# Side-chain edits to a minibinder against a WYL domain-containing protein

The binder covers a largely nonpolar surface on a WYL domain-containing protein from Sphingomonadaceae, formed by the N-terminal helix, neighbouring strands and loops near the C-terminus of the sequence shown.

Target sequence: MTDAKIILQAIANNQCIVVTYNRMQLKLAPHILYSRHGAPFLDAVAVEREGKELSDPRLGTFKLAGLQDVAIIERSFKFMIGFDASDPKYAEAPAD

Starting design, an 82-residue minibinder: YKFTEEEKAVFRGGFAVAVLDAPEVKDRYLKMSSAEKSAFIREELDILGGFAEARSKKGPVSVDELVDFFVAANDEWVRRNQ

Predicted complex (target, then binder):
């Protein structure tokens, strides 16, 4: 199963994922997959970095090509307050 | 159970990203009939490990309704990403 399919399944089931990103292990609450400039991206909230809980949730942007070792973990999440899946950011840029 | 507008927004593009991630898959999808597209999406839902089952825990859901939604979402995504 591709990383994109693993991430989509995690989003559908409100499950966190673990990844290696910039040589760091992160646990993410994945929010939305989308295309930008023909490449797949993930917006997610980092909940843990290198085994340490993060207390300041912020929605981050991750290029899928930069993620390694993607796996679903036994940790649930709720979508971040104020997350807007209808934001034009998540649609492809207009043709012009 | 039916997708809320928020759920539709979350999954509309992401399903296509996950399912049509290879150019050869996208090219085949573009040549499919409506019936072939529906069958393709149904198979991909099965492969995603019970995506439809996870959604049905919020109430009754028709797999046919999920297939119809994702066919429309994939069609729109392909038009935008040609």
């Amino acid at each position: 199963m591709t990383d994109a399919k693993i991430i989509l399944q995690a989003i559908a089931n409100n499950q966190c994922i673990v990844v290696t990103y910039n040589r760091m292990q992160l646990k993410l609450a994945p929010h939305i997959l989308y295309s930008r400039h023909g490449a797949p991206f993930l917006d997610a909230v980092a909940v843990e970095r290198e085994g340490k809980e993060l207390s300041d949730p912020r929605l981050g942007t991750f290029k899928l090509a930069g993620l390694q070792d993607v796996a679903i973990i036994e940790r649930s999440f709720k979508f971040m307050i104020g997350f807007d899946a209808s934001d034009p950011k998540y649609a492809e840029a207009p043709a012009d | 159970y039916k997708f809320t507008e928020e759920e539709k927004a979350v999954f509309r593009g992401g399903f296509a990203v996950a399912v049509l991630d290879a150019p050869e898959v996208k090219d085949r999808y573009l040549k499919m009939s409506s019936a072939e597209k529906s069958a393709f999406i149904r198979e991909e839902l099965d492969i995603l490990g019970g995506f439809a089952e996870a959604r049905s825990k919020k109430g009754p859901v028709s797999v046919d309704e999920l297939v119809d939604f994702f066919v429309a979402a994939n069609d729109e995504w392909v038009r935008r990403n040609q």

All structures and outcomes here are model predictions, and experiments might show otherwise.

Residues belong to the binder unless marked as the target's. Helix 1 lays Phe11, Phe15 and Ala18 against the target helix, helix 3 adds a salt bridge from Glu44 to target Lys5, and helix 4 supplies a hydrogen bond from Trp77 to target Ser35. Each mutant is made from, and compared with, the working design, meaning the best so far.

## Glutamate 7 to glutamine, arginine 80 to leucine

If we introduce these edits, predicted binding stays about level. Position 7 makes no lasting contact in either form, and position 80 trades packing against target Glu92 for target Pro94. Neither edit is kept.

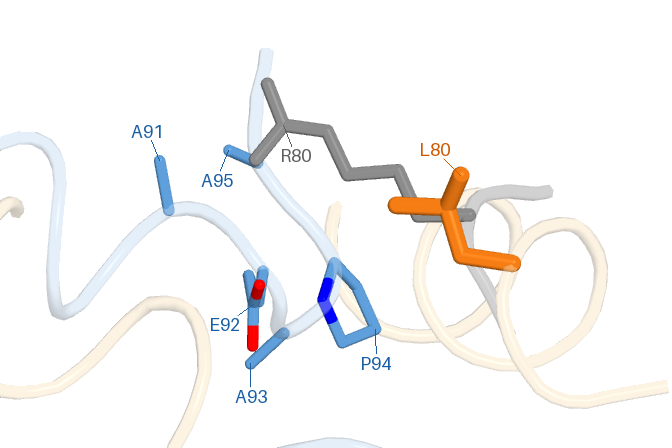
Arginine 80 to leucine near target Glu92 and Pro94, with the old side chain gray, the new one orange and target residues blue. Here and below, any dashes link polar atoms that lie close in one sampled model; a bond that most other predictions lack is treated as absent in the text.

## Glycine 13 to tryptophan, isoleucine 47 to tryptophan

Here the two tryptophans keep modelled binding steady. Gly13 only grazes target Leu33, whereas Trp13 lies against target Tyr90 and Ala91 and hydrogen-bonds to that tyrosine's backbone. Trp47 covers target Lys5 and Leu8, but Ala18 loses the same leucine. Gains and losses may cancel, and the edits are dropped.

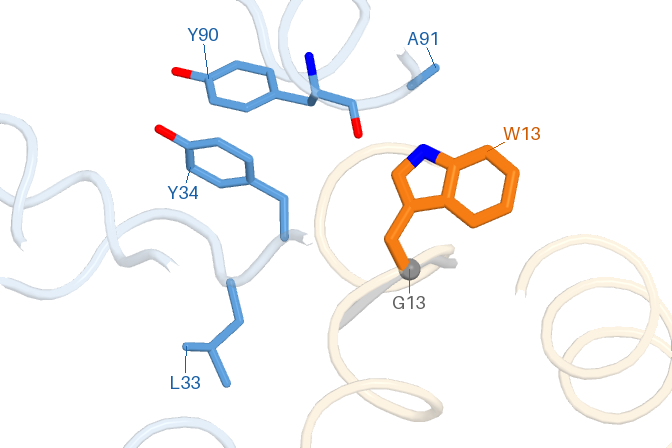
Glycine 13 to tryptophan, with target Leu33, Tyr90 and Ala91.

## Leucine 48 to glutamine, arginine 80 to histidine

This pair seems to hurt predicted binding severely and is discarded. Leu48 originally skirts target Lys5 and Leu8, and Arg80 meets target Glu92. The mutant cannot be placed reliably, so contacts offer no explanation.

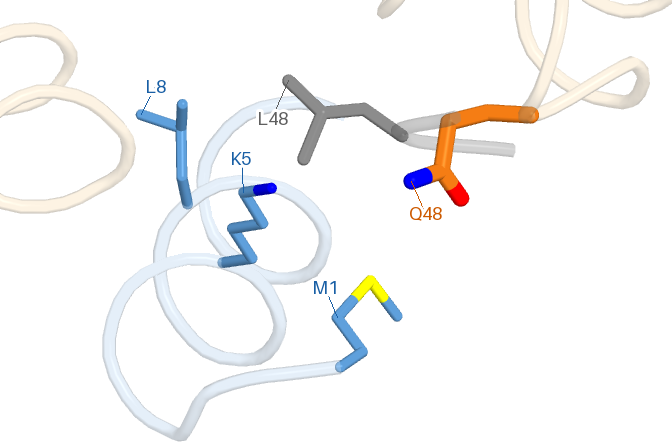
Leucine 48 to glutamine, overlaid on the earlier pose near target Lys5 and Leu8.

## Alanine 9 to glutamate, valine 10 to leucine

Bearing these substitutions, the binder is expected to bind with about unchanged strength. Both positions retain target Ala85, and Leu10 extends to target Ile11, Ile32, Phe79 and Phe83, while Arg80 loses target Glu92. Leucine suits this oily cluster chemically, but the pair brings no net gain and is not kept.

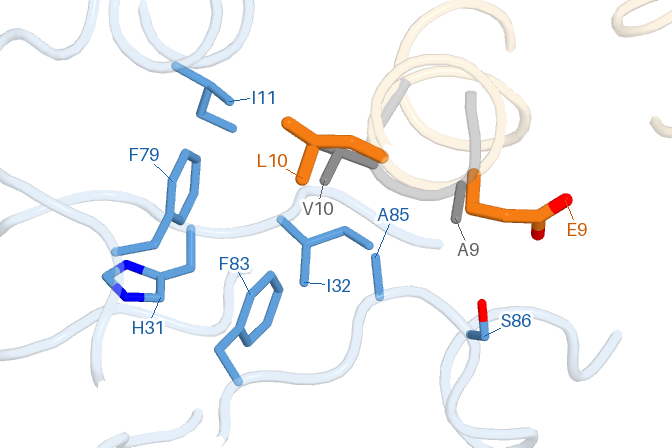
Valine 10 to leucine and alanine 9 to glutamate, with target Ile32, Phe79, Phe83 and Ala85.

## Leucine 48 to phenylalanine, asparagine 81 to arginine

If we make these edits, the prediction is looser binding. Unlike the marginal Asn81, Arg81 forms a salt bridge with target Asp96 and a hydrogen bond to the backbone of target Pro94. Phe48 remains peripheral, and Arg80 loses target Glu92. The new polar links may repay little of the cost of shedding water. Both edits are dropped.

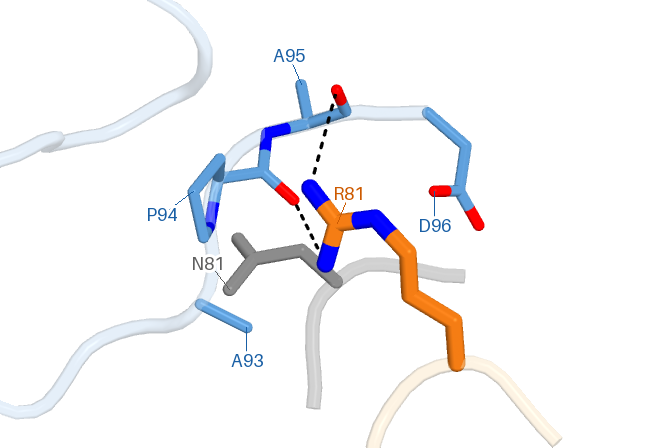
Asparagine 81 to arginine near target Pro94 and Asp96, with the old binder overlaid on the new pose.

## Alanine 18 to phenylalanine, aspartate 21 to glutamine

Here the edits lower computed binding sharply and are discarded. Ala18 nestles against target Ala4, Lys5 and Leu8, while Asp21 only brushes target Thr2. The mutant has no dependable placement, possibly because a ring cannot fit where a methyl group sits.

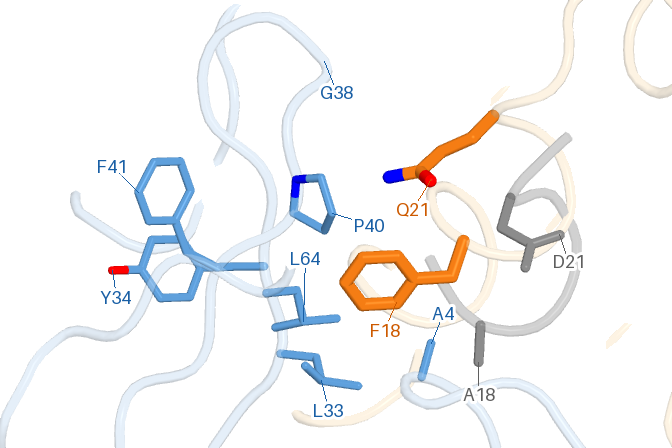
Alanine 18 to phenylalanine and aspartate 21 to glutamine, with target Ala4, Tyr34 and Pro40.

## Alanine 18 to tyrosine, arginine 55 to valine

This combination appears to harm predicted binding greatly and is not kept. Arg55 hardly reaches target Ala12, so crowding at the closely packed position 18 is the likelier cause, although the mutant's binding geometry is uncertain.

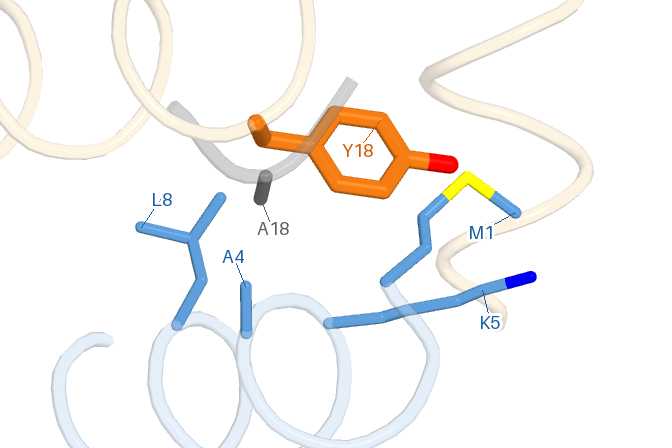
Alanine 18 to tyrosine, with target Ala4, Lys5 and Leu8.

## Glutamate 6 to phenylalanine, valine 10 to tyrosine

With these substitutions, the binder is predicted to bind far less strongly. Val10 originally rests on target Ala85, which Glu6 merely grazes, and no clear complex emerges after the change. Tyrosine may be too large or polar for a site that accepts leucine. Neither edit is retained.

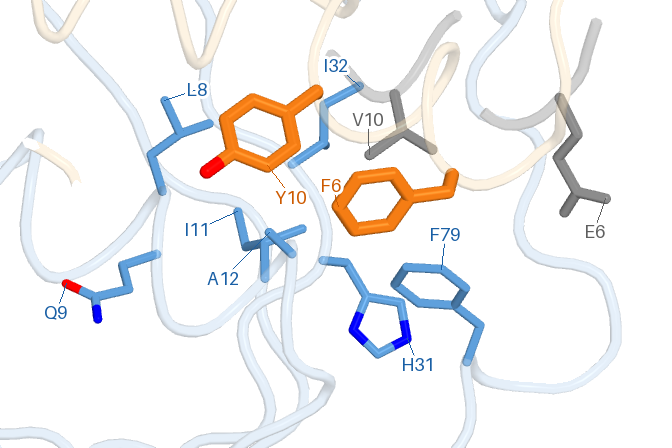
Valine 10 to tyrosine and glutamate 6 to phenylalanine, overlaid on the earlier pose near target Ile11, Ile32 and Phe79.

## Alanine 18 to phenylalanine, leucine 48 to phenylalanine

If we introduce both phenylalanines, we see much looser modelled binding, with no trustworthy arrangement, and the pair is dropped. Every mutant with a ring at position 18 fares similarly whatever its partner edit, suggesting little room against the target helix.

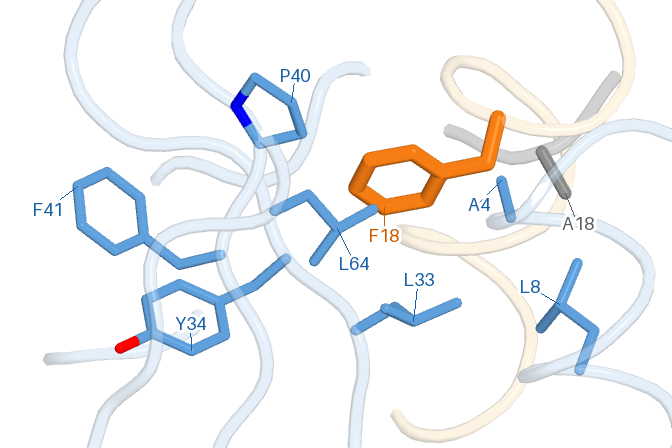
Alanine 18 to phenylalanine, with target Ala4, Leu8 and Leu33.

## Valine 10 to isoleucine, valine 17 to aspartate

Here the edits lower predicted binding steeply and are rejected. The new contacts are uncertain, but Val17 originally lies against target Tyr34 and Pro40. Burying a charge there is plausibly costlier than the conservative change at position 10.

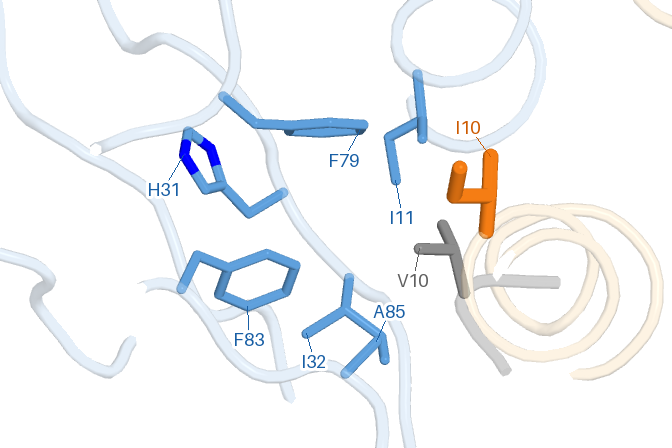
Valine 10 to isoleucine, overlaid on the earlier pose near target Phe79, Phe83 and Ala85.

## Alanine 9 to histidine, valine 17 to methionine

These edits seem to hurt computed binding and are not kept. Both positions hold their contacts, with His9 adding target Ser86 and Met17 adding target Leu33 and Ser35. The broader packing does not explain the decline.

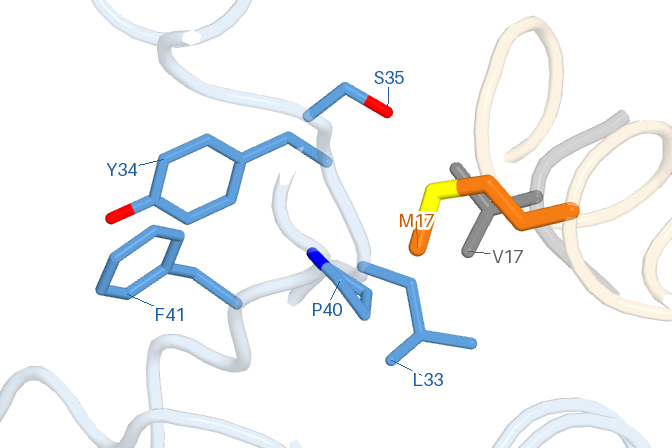
Valine 17 to methionine, with target Leu33, Tyr34, Ser35 and Pro40.

## Alanine 52 to valine, arginine 80 to leucine

Bearing these substitutions, the binder is predicted to bind far more strongly, and both enter the working design. Leu80 lies against target Glu92 as arginine does, and position 52 still has no stable target contact. Nearby, Ile47 gains target Gln9, and Phe51 forms a backbone-to-backbone hydrogen bond with target Ala12.

Since Leu80 also appears in an earlier neutral pair, Val52 may be helping to seat helix 3, but neither edit is tested alone.

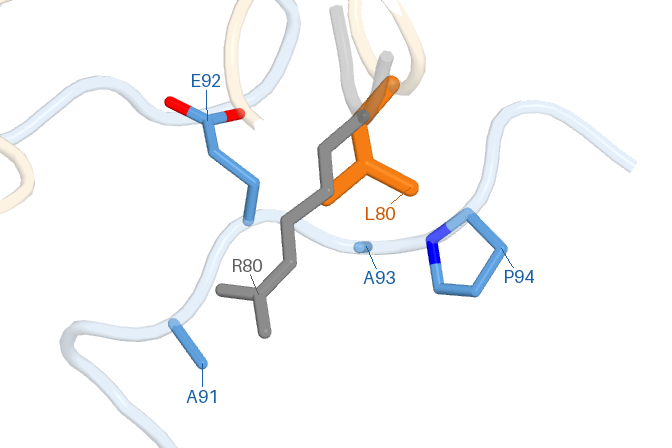
Arginine 80 to leucine, with target Glu92 and Pro94.

## Glycine 13 to alanine, asparagine 81 to tyrosine

If we add these edits, much looser binding is expected. Ala13 reaches target Ile32 and Tyr34. Tyr81 replaces asparagine's hydrogen bond to target Glu92 with one to that residue's backbone and lies along the loop. However, Phe15 loses target Leu8 and Ile47 loses target Gln9, so the added methyl may shift the binder. Both edits are dropped.

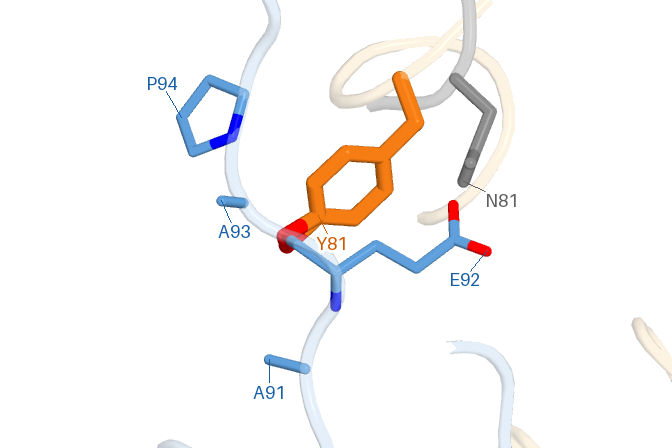
Asparagine 81 to tyrosine near target Glu92, Ala93 and Pro94, with the old binder overlaid on the new pose.

## Asparagine 74 to phenylalanine, asparagine 81 to tyrosine

Here the edits raise predicted binding, and both join the working design. Position 81 gives up its hydrogen bond to target Glu92 and sets a ring against target Ser35 and Gly38, small residues that can accommodate a flat side chain. Position 74 makes no persistent contact before or after, while Val17 and Ala18 shed some packing.

The credit cannot be divided, but Tyr81 is evidently tolerated, which points to Ala13 as the preceding mutant's liability.

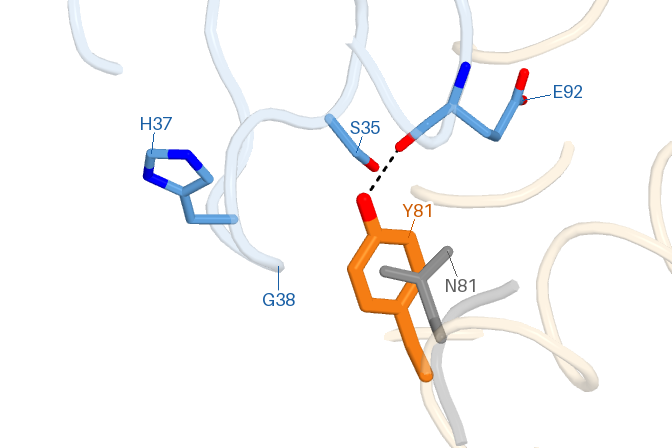
Asparagine 81 to tyrosine, with target Ser35, His37, Gly38 and Glu92.

## Phenylalanine 11 to lysine, valine 17 to asparagine

This pair appears to damage modelled binding badly and is discarded. In the working design, Phe11 covers target Ile11 and Ala12, and Val17 meets target Leu33. The mutant finds no convincing fit, probably because polar groups now face nonpolar surface.

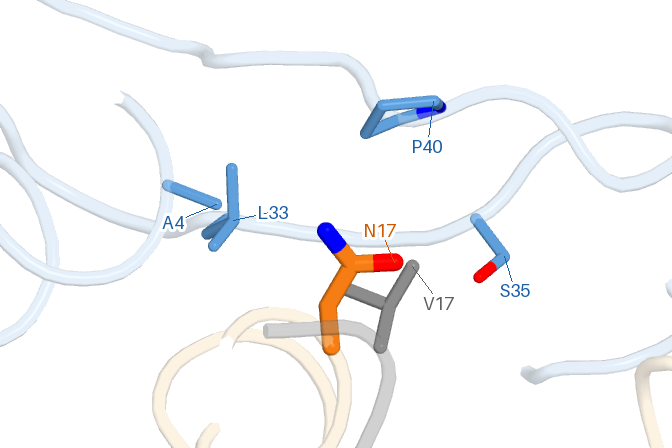
Valine 17 to asparagine, overlaid on the earlier pose near target Leu33, Ser35 and Pro40.

## Phenylalanine 15 to methionine, phenylalanine 51 to tyrosine

Carrying these substitutions, the binder is computed to bind far less strongly. Met15 retains target Leu8, and Tyr51 still touches target Ala12 but loses the backbone hydrogen bond to it. That loss may contribute, despite packing regained by Val17 and Ala18. Neither edit is kept.

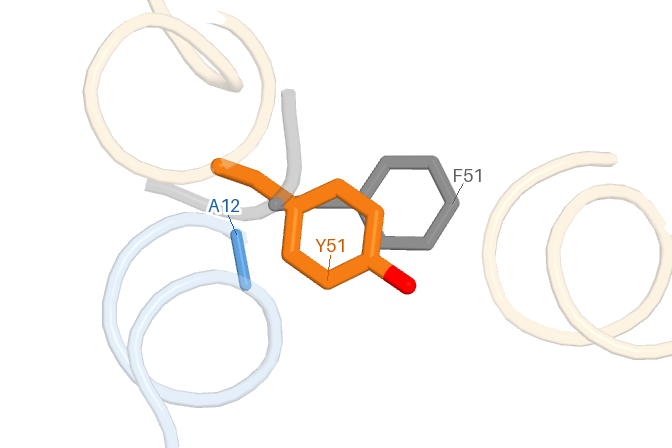
Phenylalanine 51 to tyrosine, with target Ala12.

## The final design and what the target wants

The best design carries alanine 52 to valine, asparagine 74 to phenylalanine, arginine 80 to leucine and asparagine 81 to tyrosine. It is predicted to bind far better than the start, through a confidently modelled interface.

Final sequence: YKFTEEEKAVFRGGFAVAVLDAPEVKDRYLKMSSAEKSAFIREELDILGGFVEARSKKGPVSVDELVDFFVAAFDEWVRLYQ

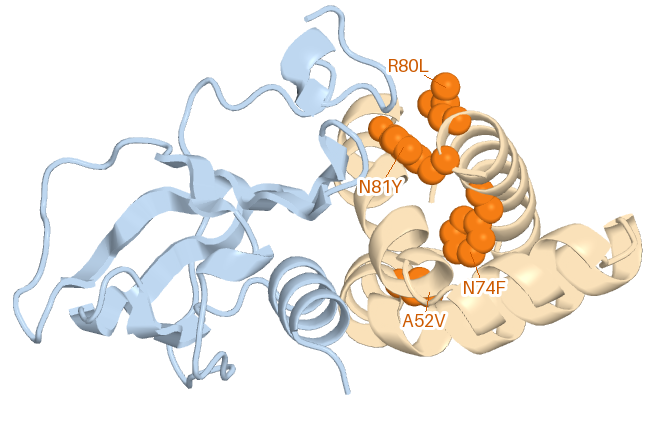
The final complex, with the target pale blue, the binder pale orange and side chains that differ from the start as orange spheres.

The predictions favor a close, nonpolar fit along helix 1: Phe11 and Phe15 over the target helix, a modest aliphatic residue at 10, valine at 17 and minimal side chains at 13 and 18. Gly14 and Phe51 make backbone hydrogen bonds to target Leu33 and Ala12 respectively, while Glu44 pairs with target Lys5 and Trp77 with target Ser35. Val52 with Leu80, and Phe74 with Tyr81, are favored as pairs, although positions 52 and 74 make no lasting target contact.

As far as paired edits can show, the predictions disfavor rings at 10 and 18, polar residues at 11 and 17, and replacing Phe15 and Phe51 together. Added contacts alone do not ensure better predicted binding.